The target is glutaredoxin from Venatoribacter cucullus.

Target sequence: MKYALHYYDTCPFCQRVLAVLPDLKVPVEKRNVMQNRDWAKQQAQATGRTTVPCLLITDDNGKETWLYESADIIRYLKSR

Starting antibody Fv, numbered sequentially along its heavy (H:) and light (L:) chains, with target residues left unprefixed: VH: QVQLVQSGGGVVQPGRSLKLSCLASGYTSTDAWMNWVKQRPGRGLEWIGRIDLEDDKLHYNQDFKDRFTISRDKSKNTLYLQMNSLRPEDTAVYYCARRSSPDGGDWGQGTLVTVSS VL: DIQMTQSPSTLSASVGDRVTITCKASENLKAPVSWYQQKPGKAPKLLIYGNYLLQTGVPSRFSGSGSGTDFTLTISSLQPDDFATYYCGQDDGTTVTFGQGTKVEVK

Every structure and binding outcome here comes from prediction rather than measurement.

## Candidate 1: H:D31S and L:Y52I

Would H:D31S with L:Y52I likely compromise the binder's hold on the target? Yes, the hold is predicted to weaken, so the starting design remains the current lead.

H:D31, in CDR-H1, forms a salt bridge with R16, hydrogen-bonds to S70 and the A71 backbone, and rests against F13. L:Y52, in CDR-L2, lies against M34 and R37 and hydrogen-bonds to the V33 backbone. The mutations remove a charge and an aromatic ring, but the new binding mode is uncertain and neither can be blamed alone.

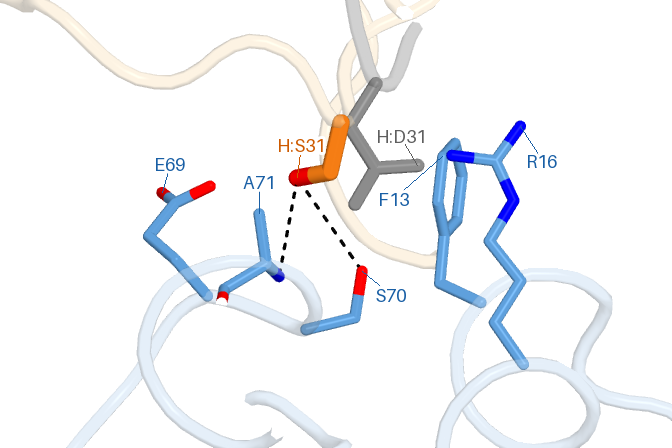
H:D31S near target F13, R16, S70 and A71, with the old side chain gray, the new one orange and target residues blue. Dashes in these pictures mark polar contacts in a single prediction; the description keeps to bonds found in a majority of the models.

## Candidate 2: L:Y52T

With L:Y52T, does the binder become less sticky toward the target? Yes, it is predicted to be less sticky.

No reliable placement emerges. Threonine keeps a hydroxyl, but is probably too short to reach the V33 backbone or cover M34 and R37 as tyrosine does.

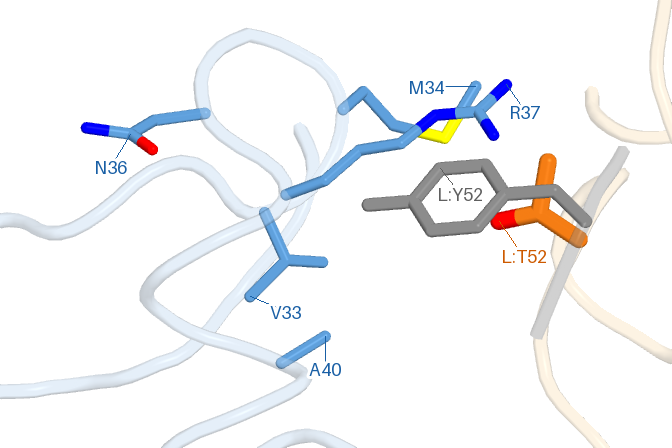
L:Y52T overlaid on the earlier pose near target V33, M34 and R37.

## Candidate 3: L:L53W

Should L:L53W be considered a gain-of-binding mutation? No, it loses predicted binding.

This CDR-L2 leucine sits against T50. Tryptophan may be too bulky for the spot, though the model cannot settle where it goes.

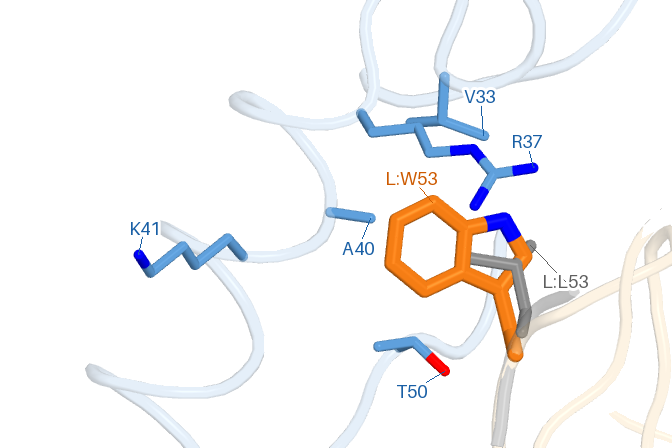
L:L53W overlaid on the earlier pose near target A40, K41 and T50.

## Candidate 4: H:D31F

Is H:D31F likely to loosen the binder's grip? Probably not; the predicted grip stays about the same, and the current lead stands.

Phenylalanine cannot keep aspartate's salt bridge to R16 or its side-chain hydrogen bonds. Its ring might compensate against F13, but the pose is too uncertain to tell.

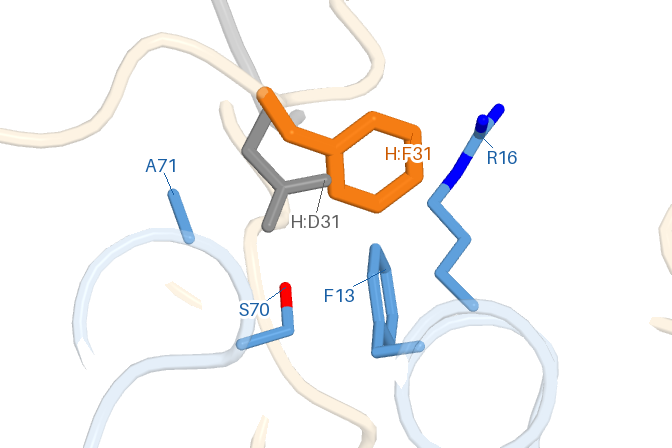
H:D31F near target F13, R16, S70 and A71.

## Candidate 5: H:D103T and L:L53N

Do H:D103T and L:L53N make the binder less sticky? Yes, predicted stickiness falls.

H:D103, in CDR-H3, touches and hydrogen-bonds to T51, while L:L53 covers neighbouring T50. Losing a charged acceptor or a greasy side chain could each hurt along this target loop. There is no dependable new structure, and the two effects cannot be separated.

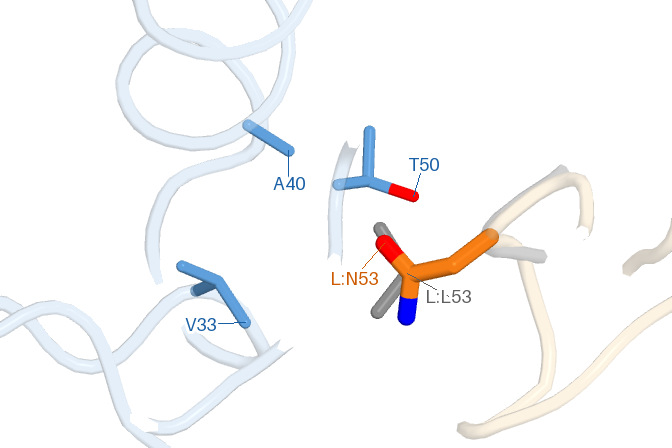
L:L53N overlaid on the earlier pose near target V33, A40 and T50.

## Candidate 6: H:A32V and H:S100I

Does pairing H:A32V with H:S100I count as a gain of binding? No, the predicted effect is about neutral, and neither is kept.

H:A32 in CDR-H1 grazes F13 and R16, and H:S100 in CDR-H3 grazes F13 and E69. The larger hydrophobic replacements add little: valine only brushes F13, and isoleucine finds no stable partner. Elsewhere, H:S29 gains a hydrogen bond to E69, while H:D31 loses one to the A71 backbone, gains one to the S70 backbone and nears the like-charged E69. These trades may cancel.

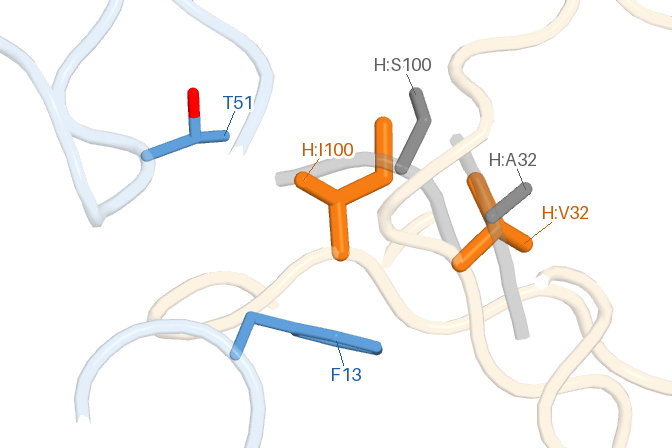
H:A32V and H:S100I near target F13 and T51, with the old binder overlaid on the new pose.

## Candidate 7: L:Y52H

Would L:Y52H likely weaken the hold on the target? Yes, a weaker hold is expected.

Histidine is aromatic and can hydrogen-bond, yet its placement is unresolved. Like threonine and isoleucine, it is shorter than tyrosine, which suggests that spanning V33, M34 and R37 takes a long side chain.

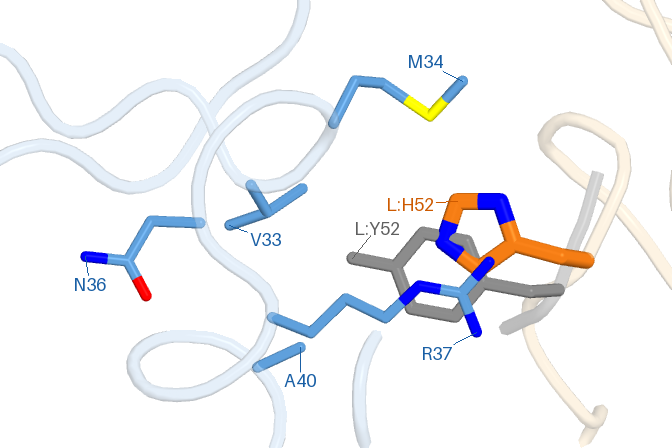
L:Y52H near target V33, M34 and R37.

## Candidate 8: H:P102F

Is the binder less sticky with H:P102F? Yes, according to the prediction.

This CDR-H3 proline nestles against Y8, C11 and V52. Phenylalanine adds bulk and frees the backbone, so it may crowd the site or alter the loop. The resulting pose is too doubtful to say which.

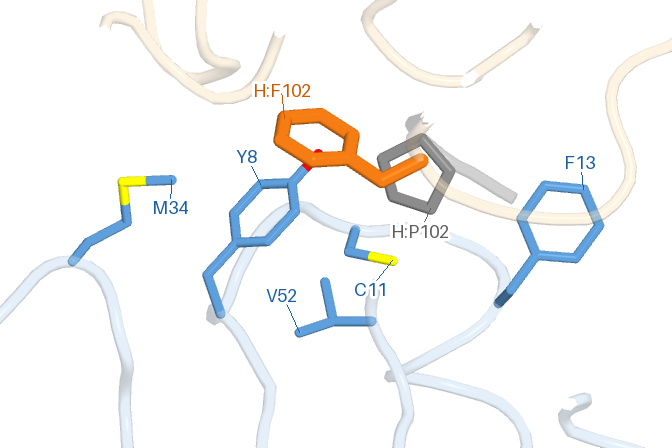
H:P102F near target Y8, C11 and V52.

## Candidate 9: H:A32L and L:A31E

Should H:A32L with L:A31E be considered a gain-of-binding candidate? No, predicted binding drops.

Both alanines make only glancing contact, H:A32 with F13 and R16, and L:A31, in CDR-L1, with T10. Extra bulk or the new charge could be responsible, but no trustworthy structure distinguishes them.

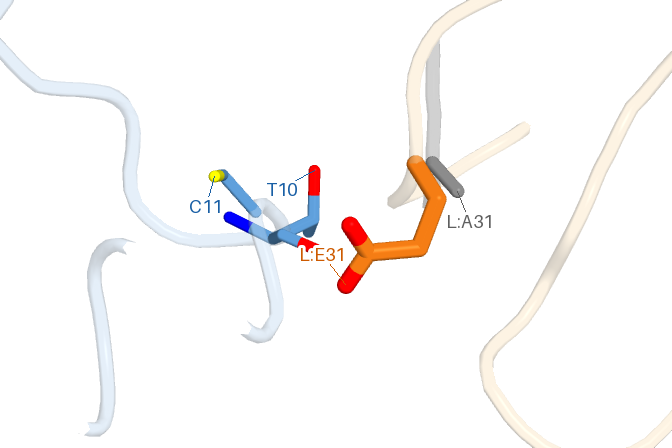
L:A31E overlaid on the earlier pose near target T10 and C11.

## Candidate 10: L:G50F

Would L:G50F likely compromise the hold? Unlikely; the hold is predicted to tighten greatly, and this becomes the current lead.

The CDR-L2 glycine merely skims Y8 and M34. Phenylalanine presses against both, plus V33 and A40, apparently filling a hydrophobic space that glycine leaves empty. The binder also shifts: H:S29 now hydrogen-bonds to E69, H:D31 moves against E69 and loses its bond to the A71 backbone, and H:P102 leaves C11. Similar changes accompany the neutral candidate 6, so the ring is the likelier source of the gain.

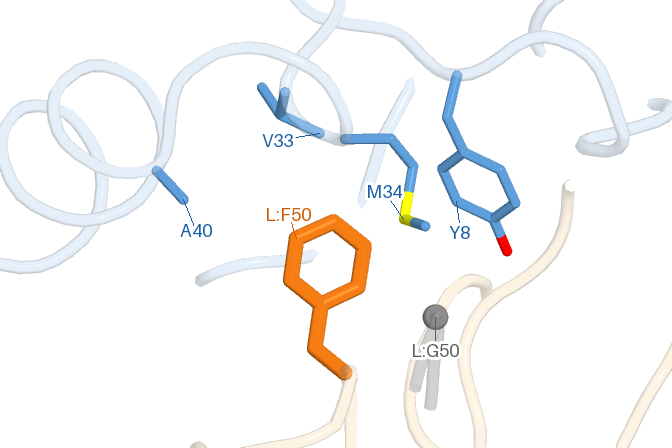
L:G50F near target Y8, V33, M34 and A40.

## Candidate 11: H:D31S

With H:D31S alone, does the current lead become less sticky? Yes, it is predicted to be far less sticky.

Here H:D31 pairs with R16, touches F13 and hydrogen-bonds to S70 and, through its backbone, to E69. Serine would ease the repulsion from E69 but give up the salt bridge, and its placement is unclear. Since phenylalanine is tolerated in the starting design, lost bulk or the shifted pose may matter as well as charge.

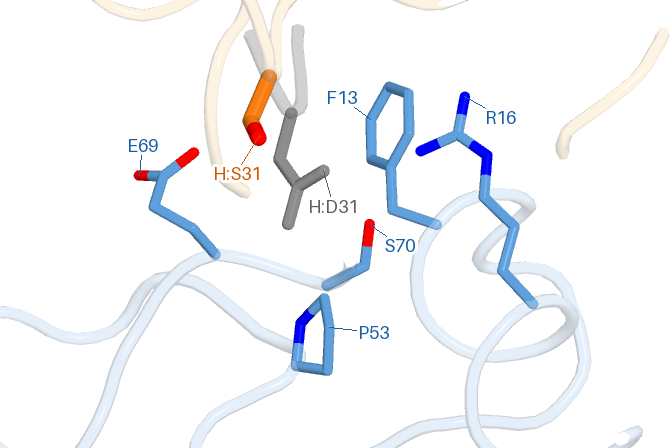
H:D31S overlaid on the earlier pose near target F13, R16, E69 and S70.

## Candidate 12: L:Y49S

Is L:Y49S a gain-of-binding mutation? Yes, it gains predicted binding and joins L:G50F in the current lead.

This framework tyrosine lies against T50 and hydrogen-bonds to it, whereas serine hardly reaches it. Yet L:F50 now meets T50 and L:L53 meets A40, although L:A31 loses contact with T10. Removing one ring plausibly lets its neighbours settle closer.

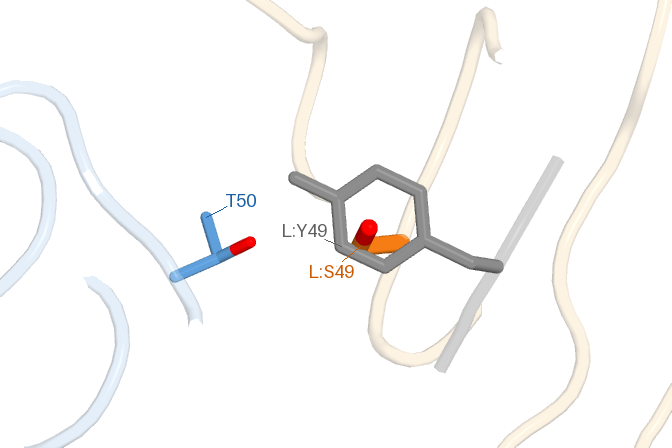
L:Y49S near target T50.

## Candidate 13: H:S29Y and H:E54K

Are H:S29Y and H:E54K likely to undermine the hold? Yes, the modelled hold is much weaker.

H:S29, in CDR-H1, hydrogen-bonds to E69, and H:E54, in CDR-H2, rests against R16. Lysine could repel that arginine, and tyrosine could crowd E69. With two mutations and no firm pose, both remain guesses.

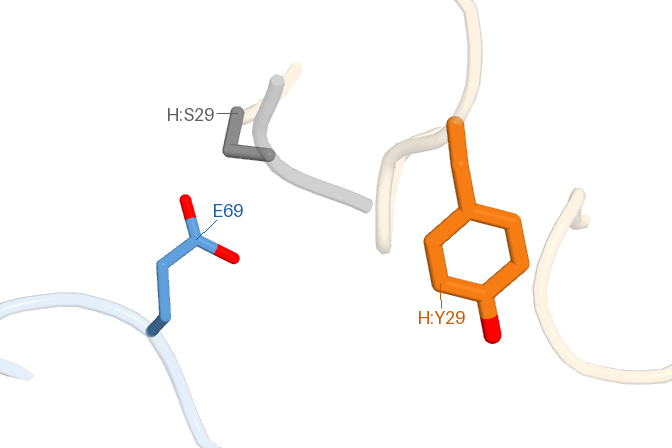
H:S29Y overlaid on the earlier pose near target E69.

## Candidate 14: H:S29K and L:T56R

Do H:S29K and L:T56R leave the binder less sticky? No, it is predicted to become stickier, and both enter the current lead.

H:K29 loses serine's hydrogen bond but stays against E69. In CDR-L2, L:R56 only grazes G48, as threonine does. Positive charge may suit the acidic E69 region, but no new salt bridge appears, so the contacts do not explain the gain or assign it to either mutation.

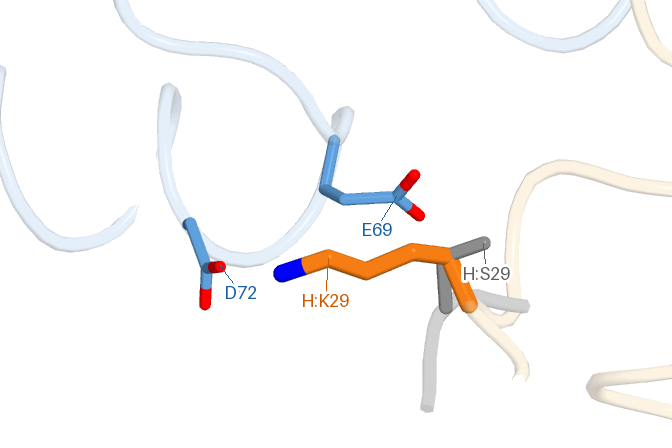
H:S29K near target E69 and D72.

## Candidate 15: L:F50G

Should the reversion L:F50G be considered a gain of binding? No, it brings a large predicted loss.

The ring covers Y8, V33, M34, T50 and V52, while glycine only brushes Y8 and M34. The binder shifts, with H:T30 and H:D31 losing their backbone hydrogen bonds to E69 and H:D31 returning to A71. The ring thus appears both to fill space and to position the binder.

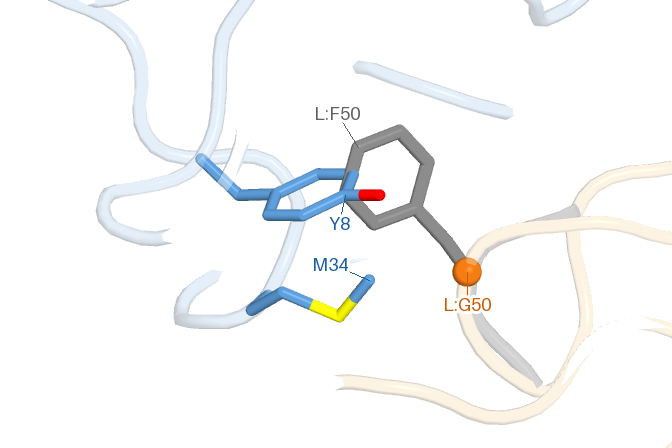
L:F50G near target Y8 and M34, with the old binder overlaid on the new pose.

## Candidate 16: H:D31S and H:E54L

Would H:D31S with H:E54L likely compromise the hold? Yes, severely in the prediction, so the current lead is unchanged.

Both mutations remove an acid beside R16, and no convincing pose results. H:D31S is already very costly alone in candidate 11, so the leucine's contribution is unknown.

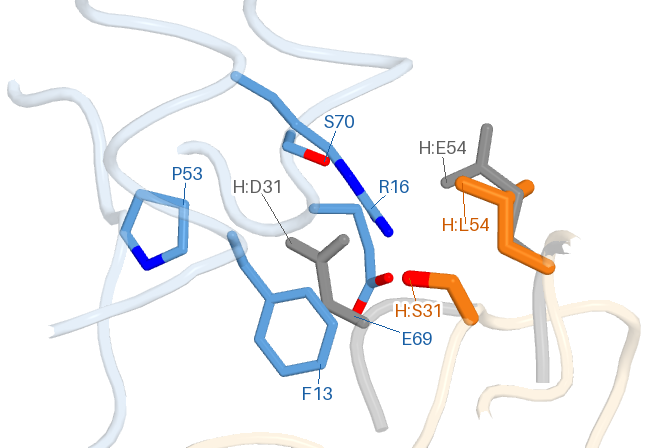
H:D31S and H:E54L overlaid on the earlier pose near target F13, R16, E69 and S70.

## The resulting design

Candidate 14 is the best overall, combining H:S29K, L:Y49S, L:G50F and L:T56R. It is predicted to bind far better than the starting design, with a confidently modelled interface.

Its sequence: VH: QVQLVQSGGGVVQPGRSLKLSCLASGYTKTDAWMNWVKQRPGRGLEWIGRIDLEDDKLHYNQDFKDRFTISRDKSKNTLYLQMNSLRPEDTAVYYCARRSSPDGGDWGQGTLVTVSS VL: DIQMTQSPSTLSASVGDRVTITCKASENLKAPVSWYQQKPGKAPKLLISFNYLLQRGVPSRFSGSGSGTDFTLTISSLQPDDFATYYCGQDDGTTVTFGQGTKVEVK

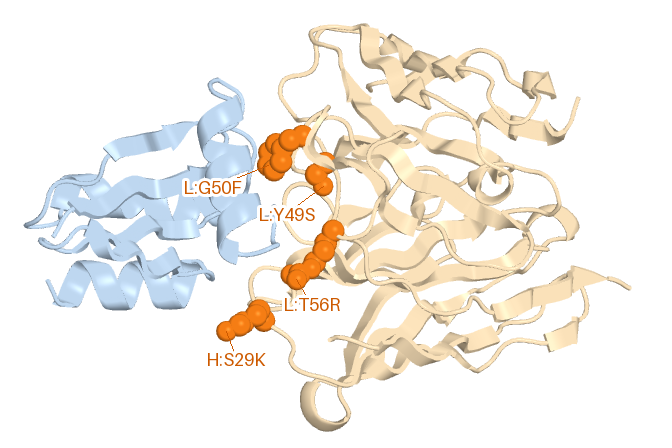
The final complex, with the target pale blue, the binder pale orange and side chains that differ from the start as orange spheres.

## What this target wants

Above all, the predictions favor a hydrophobic ring, L:F50, against target Y8, V33, M34, T50 and V52, with a small serine beside it at L:49. They also favor the long L:Y52, which ends up against R37 and K41, leucine at L:53 against A40, K41 and T50, and the compact H:P102 against Y8.

Around R16, the favored design keeps its acids: H:D31 and H:D52 form salt bridges, with H:E54 alongside and H:W33 covering nearby F13. Lysine at H:29 beside E69 and arginine at L:56 are favored as a pair.

The predictions argue against glycine at L:50, serine at H:31, shorter side chains at L:52, tryptophan at L:53 and phenylalanine at H:102. Bulk pays off where there seems to be a hydrophobic space to fill, while enlarging H:A32 brings no predicted gain in either combination tried.